# Side-chain swaps in a nanobody against ribonuclease VapC

The target is ribonuclease VapC from Acidobacteriota: MTSILIDSDILIEVSRGRDAGLVTKWDSLARSQAVLVCSPVTVAELWHGARPQEHKILEDLFAVIQCVPIDLEIGRRAGDYLRVFAKSHSVELGDALIAATASLHGLELWTRNRRHYPMKGLAFF

The starting nanobody, numbered sequentially along its chain: EVQLVESGGGLVQAGGSLRLSCAASGFTFDGYNSYWYRQAPGKEREWVAAIFFSGITIYADSVKGRFTISRDNSKNTVYLQMNSLKPEDTAVYYCNVRSLSGGRGAESYWGQGTQVTVSS

Structure prediction before any mutation:
Amino acid sequence: MTSILIDSDILIEVSRGRDAGLVTKWDSLARSQAVLVCSPVTVAELWHGARPQEHKILEDLFAVIQCVPIDLEIGRRAGDYLRVFAKSHSVELGDALIAATASLHGLELWTRNRRHYPMKGLAFF
Amino acid sequence: EVQLVESGGGLVQAGGSLRLSCAASGFTFDGYNSYWYRQAPGKEREWVAAIFFSGITIYADSVKGRFTISRDNSKNTVYLQMNSLKPEDTAVYYCNVRSLSGGRGAESYWGQGTQVTVSS
Repeated sequence: MTSILIDSDILIEVSRGRDAGLVTKWDSLARSQAVLVCSPVTVAELWHGARPQEHKILEDLFAVIQCVPIDLEIGRRAGDYLRVFAKSHSVELGDALIAATASLHGLELWTRNRRHYPMKGLAFF
Repeated sequence: EVQLVESGGGLVQAGGSLRLSCAASGFTFDGYNSYWYRQAPGKEREWVAAIFFSGITIYADSVKGRFTISRDNSKNTVYLQMNSLKPEDTAVYYCNVRSLSGGRGAESYWGQGTQVTVSS
């Protein structure tokens, strides 16, 4: 049983249903005892990219996911990550904030793009 | 050896309050994320609340505004304050802690559970 921080790319694919394996994995986790969480960054990215017909699907997805707030300590750690990895690994602010949330709270990060997350001490789902 | 002991359960009228305690020995909570789960008869165990080692709290929607998880590191104890109790809150409540090692060697410990019964 685990706490899983879900990256935007995962939720985009789940919401659009193009990857049957991801949808199956999502359904299994949603019925499990896993604690599913996301970042406000992810919420913003999903709603920014949502088409009108996708609003209901997103509401259903976020009904089983709890949002972890971004505070000063997450911001500081994200800044440190950017100082080290922005150029070398093309880490963007959103990636850095998600990574900081995972490492600061001891969460397993679920993502398709591990190369965006070179930070030491991250656990991946 | 890590041990978790829940206490504070009991019988209470709807609208009442209880405070559950989860006392730890063999470790300190400041290295772990802590969770409350509950299991009603004939149902699967469900997550109720979490407090991360950082102090951030999150709640299941069914208990938001009524339940508060907290931690006192000096007493090695995690609490669940349950207010405005409803009959559907009737369950065995379990304390759970998980190490911050993530998926590599993550350790998970459970208490024995404490019964909460809410009469209508």

Every structure and binding outcome here is a computed prediction, not a measurement.

## Round 1: S54->N

The binder's S54, in CDR2, hydrogen-bonds to target H105. If S54->N is introduced, the predicted verdict for binding is severe impairment. The variant has no reliable placement on the target, so S54 stays. The longer amide probably cannot reproduce the geometry of serine's hydrogen bond.

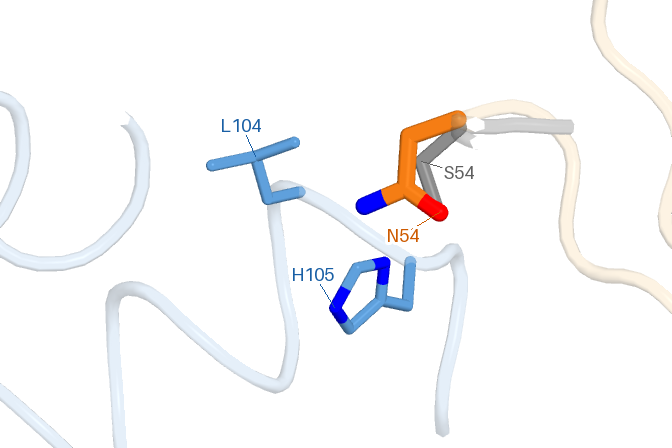
S54->N overlaid on the earlier pose, with the old side chain gray, the new one orange, and target L104 and H105 blue. In every panel, a dashed line is a polar contact in that particular model; only those that persist from model to model count as bonds in the text.

## Round 2: G102->T

G102, in the binder's CDR3, grazes target E108. Carrying G102->T, the binder forms a predicted interaction that roughly matches that of the working design. Threonine rests against target A123, but that contact may only offset the loss of glycine's flexibility. The swap is dropped.

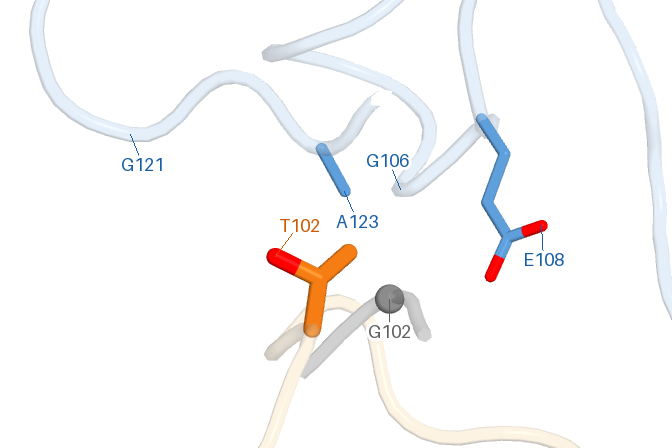
G102->T with target G106, E108, G121 and A123.

## Round 3: R98->N

The binder's R98, in CDR3, lies against target M1 and T2 and hydrogen-bonds to their backbone. Per the model, binding after R98->N moves sharply upward, and the swap enters the working design.

Asparagine only brushes the same two residues, so the contacts do not explain the gain. Possibly, holding a long, positive side chain beside the target's N-terminus costs more than its hydrogen bonds return.

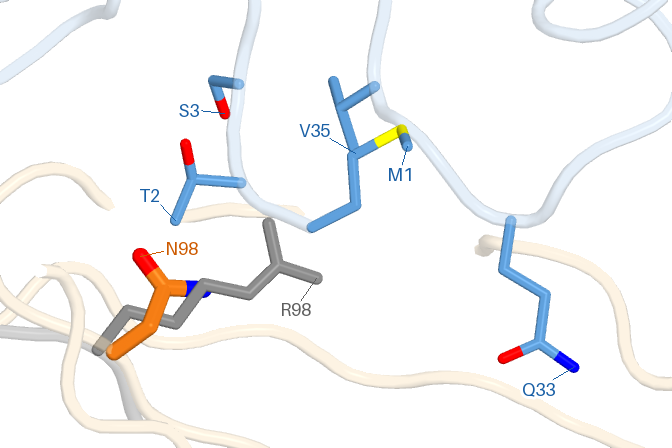
R98->N with target M1, T2 and S3.

## Round 4: L100->V

L100, in the binder's CDR3, sits against target G106, L107 and E108. With L100->V in place, the binder is predicted to perform about as well as the working design. Valine reaches only G106, and binder F53 loses its own contact with that target residue. A smaller hydrophobic side chain appears sufficient, but the swap is not adopted.

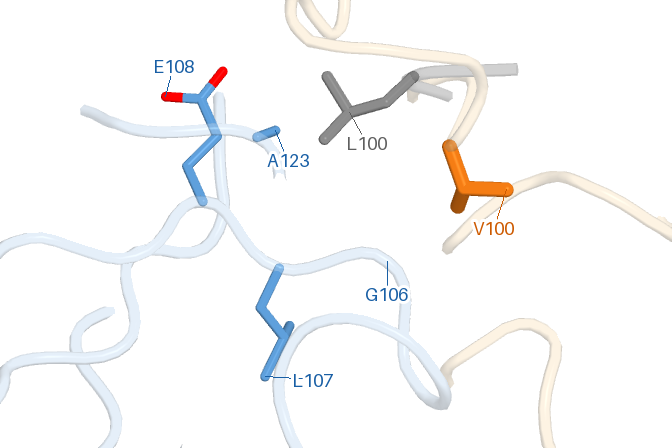
L100->V with target G106, L107, E108 and A123.

## Round 5: N33->L, N98->S and L100->Y

The binder's N33, in CDR1, hydrogen-bonds to the backbone of target H105 and G106. In CDR3, N98 skims target M1 and T2, while L100 covers target G106 through E108. With N33->L, N98->S and L100->Y on the binder, predicted affinity falls far below that of the working design.

No dependable pose emerges, and all three are discarded. Leucine's side chain cannot hydrogen-bond and tyrosine may crowd the interface, but no swap can be singled out.

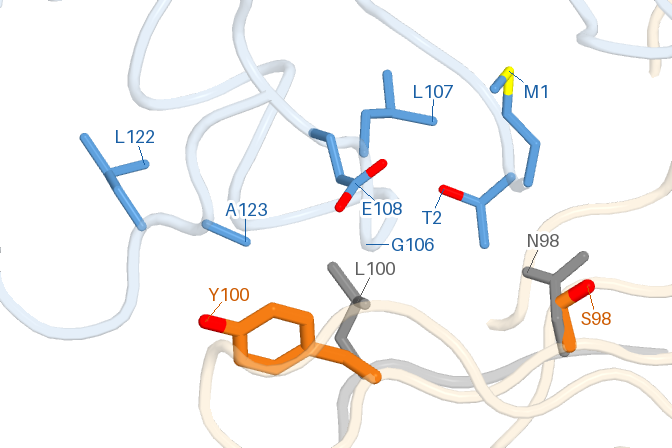
L100->Y and N98->S overlaid on the earlier pose, with target M1, T2 and G106 through E108.

## Round 6: Y32->K and L100->V

The binder's Y32, in CDR1, has no stable target contact, and its L100 still meets target G106 through E108. If Y32->K and L100->V are introduced, the computed verdict is improvement, and both are kept.

K32 also lacks a steady partner, and V100 leans on target G106. Since valine alone is neutral, the gain seems to need lysine, by itself or together with valine. The contacts do not show why, though charge or loop shape could matter.

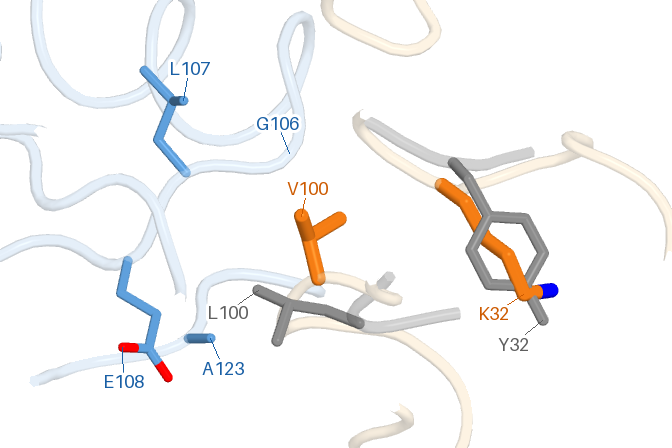
L100->V and Y32->K with target G106, L107, E108 and A123.

## Round 7: N33->H and I58->K

Binder N33 bonds to the backbone of target H105 and G106, while I58, in CDR2, lightly contacts target V35, V37 and Q66. Carrying N33->H and I58->K, the binder forms a modelled interaction far weaker than that of the working design.

Its position on the target becomes uncertain, and neither swap is kept. Histidine may misalign the hydrogen bonds, lysine may bring a charge too near the valines, or both.

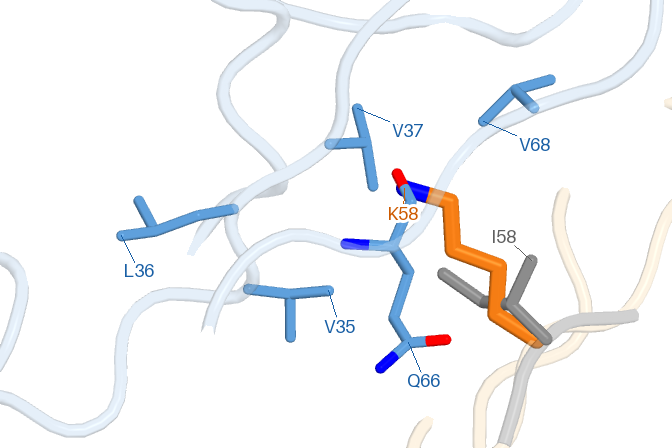
I58->K overlaid on the earlier pose, with target V35, V37 and Q66.

## Round 8: S108->N

S108, in the binder's CDR3, just reaches target M1. Per the model, binding after S108->N moves neither clearly up nor down. Asparagine finds no lasting contact, which suggests that this peripheral position contributes little. The working design is unchanged.

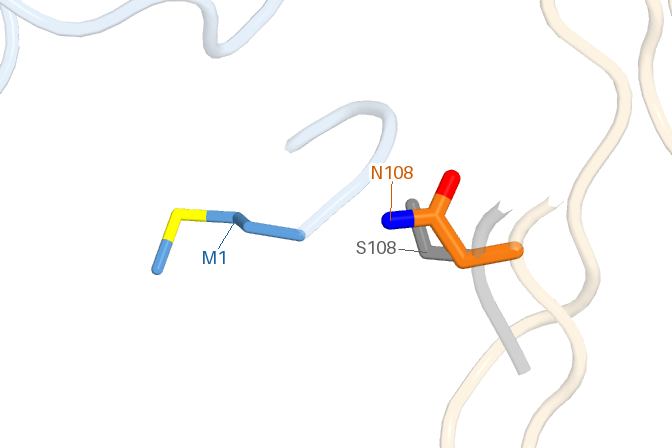
S108->N with target M1.

## Round 9: I58->L, G105->P and S108->N

Binder I58 grazes target V35, V37 and Q66. In CDR3, G105 has no steady partner and S108 brushes target M1. With I58->L, G105->P and S108->N in place, the binder is predicted to outperform the working design, and all three carry forward.

L58 settles against target Q66, P105 has no stable contact, and N108 brushes M1. Elsewhere, binder N98 gains packing with target T2 and binder V100 with target L107, while binder K64 loses its hydrogen bond to Q66. Leucine may fit better, or proline may stiffen CDR3 in a useful shape, but their effects are not separated.

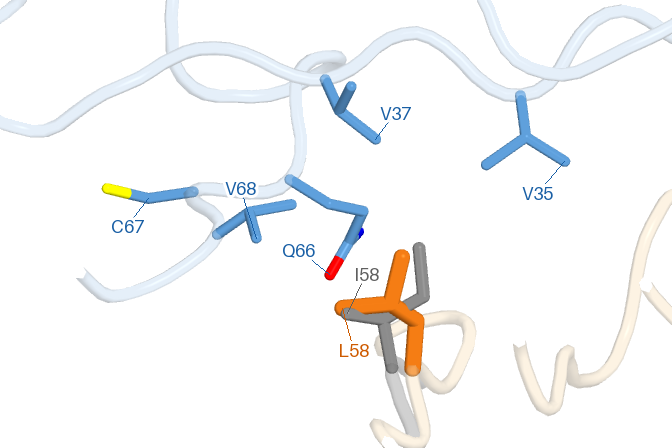
I58->L with target V35, V37 and Q66.

## Round 10: D30->S, F53->S and A106->S

The binder's F53, in CDR2, lies across target L104, H105 and G106. Its D30 in CDR1 and A106 in CDR3 make no consistent contact. With D30->S, F53->S and A106->S on the binder, predicted affinity is about level with the working design, which stays as it is.

S53 only skims L104 and H105, and the other new serines find no steady partner. Binder G102 gains a backbone-to-backbone hydrogen bond with target G121, while binder V100 loses its packing against target G106. Gains and losses may cancel.

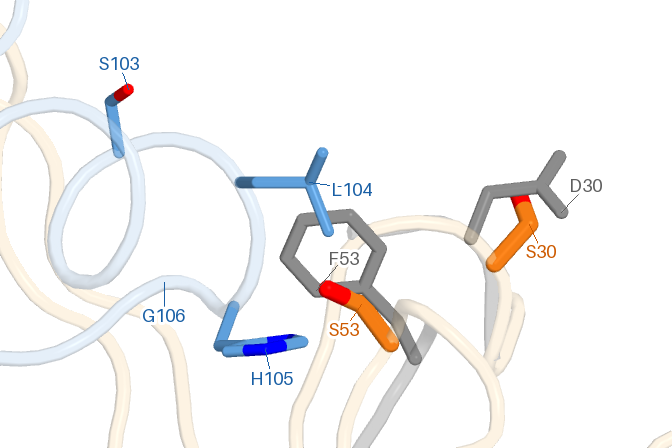
F53->S and D30->S with target S103 through G106.

## Round 11: F29->I, F53->S and R104->G

Binder F53 covers target L104 through G106, while F29 in CDR1 and R104 in CDR3 have no lasting contacts. If F29->I, F53->S and R104->G are introduced, the expected verdict is essentially no change, and none is kept.

S53 touches the same patch faintly, and I29 and G104 remain without stable partners. Together with round 10, this suggests that the ring at binder position 53 is dispensable.

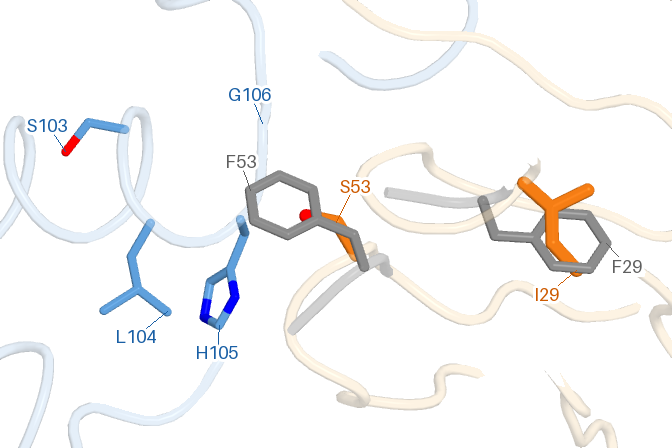
F53->S and F29->I with target S103 through G106.

## Round 12: I56->E and N98->Y

The binder's I56, in CDR2, rests on target H105, and its N98 on target T2. Carrying I56->E and N98->Y, the binder forms a predicted interaction much weaker than that of the working design.

The variant cannot be placed reliably and is set aside. Glutamate may be costly to bury where isoleucine sat, and tyrosine may be too bulky beside the target's N-terminus, as arginine may have been. Either could account for the loss.

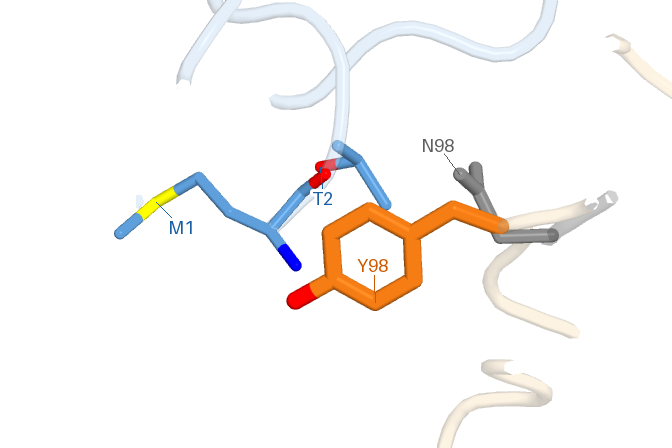
N98->Y overlaid on the earlier pose, with target M1 and T2.

## Round 13: Y35->H

Y35, in the binder's CDR1, hydrogen-bonds to both the backbone and side chain of target S3 and presses against target V35. Per the model, binding after Y35->H moves steeply downward. Histidine retains the V35 contact but loses the bonds to S3, probably because it cannot reach as far as the tyrosine hydroxyl. Y35 stays.

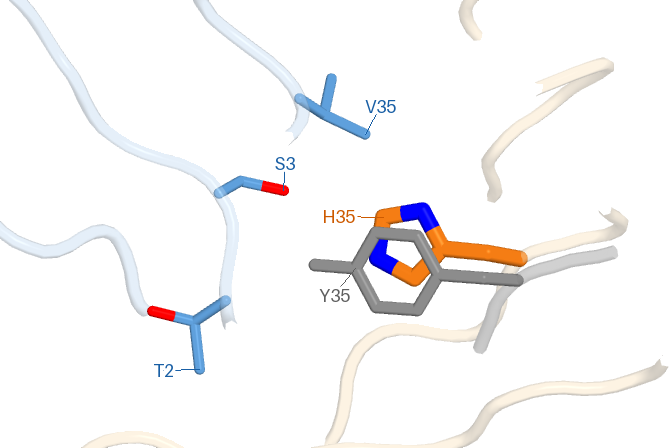
Y35->H with target T2, S3 and V35.

## Round 14: Y35->H and Y59->F

Binder Y35 engages target S3 and V35, while Y59, in CDR2, grazes target Q66. With Y35->H and Y59->F in place, the binder is predicted to underperform the working design by a wide margin, and both are dropped.

H35 keeps only the V35 contact, and F59 still grazes Q66. Binder N33 loses its hydrogen bond to target G106, and binder N98 and V100 lose their packing with target T2 and G106, respectively. Given round 13, histidine is probably enough to explain the decline.

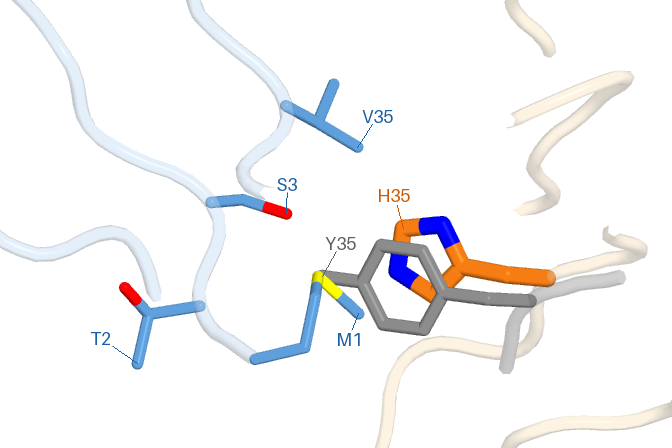
Y35->H with target M1, T2, S3 and V35.

## Round 15: N33->A and G102->R

Binder N33 holds the backbone of target H105 and G106, and binder G102 just reaches target G121. With N33->A and G102->R on the binder, computed affinity drops far below that of the working design.

There is no trustworthy pose, and neither swap is kept. Alanine removes the hydrogen-bonding amide, a plausible cause, although a bulky arginine in CDR3 could also interfere.

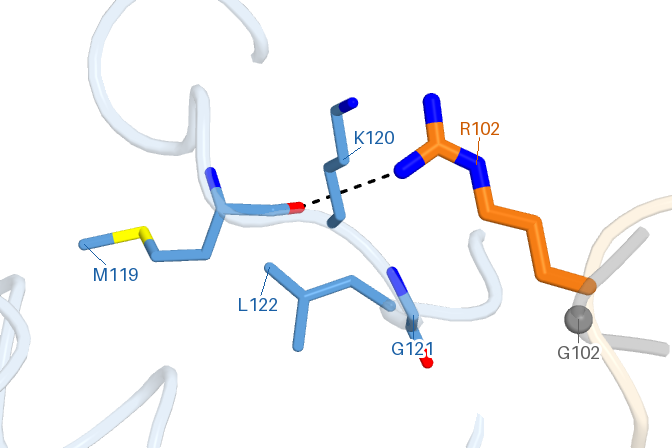
G102->R overlaid on the earlier pose, with target M119 through L122.

## Y32->K, I58->L, R98->N, L100->V, G105->P and S108->N together

The working design from round 9 is the best overall. It has a confidently modelled interface and is predicted to bind far better than the starting nanobody.

Final sequence: EVQLVESGGGLVQAGGSLRLSCAASGFTFDGKNSYWYRQAPGKEREWVAAIFFSGITLYADSVKGRFTISRDNSKNTVYLQMNSLKPEDTAVYYCNVNSVSGGRPAENYWGQGTQVTVSS

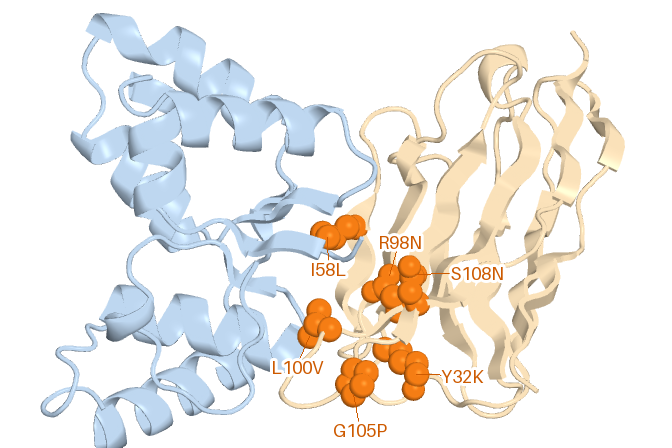
The whole final complex, with the target pale blue, the binder pale orange, and side chains that differ from the start as orange spheres.

The predictions favor well-placed hydrogen-bonding side chains on the binder: Y35 for target S3, S54 for target H105, and probably N33 for the backbone of target H105 and G106. Every variant that replaces N33 fares much worse, though each carries other swaps too.

Around these, the modelled interface uses aromatic and aliphatic packing, with binder F52 and I56 against target H105, L58 against target Q66, and valine or leucine at position 100 over target G106 through E108. In the framework, W47 meets target V35 and Q66, while Y37 and R45 meet target Q33. These three and F52 are untested.

At binder position 98, the predictions strongly favor compact, neutral asparagine over arginine. They also favor K32 alongside V100, and L58, P105 and N108 as a set, while position 53 appears to tolerate serine. They argue against Y35->H and S54->N and, less certainly because the swaps come in combination, against tyrosine at 98 or charged side chains at 56 and 58.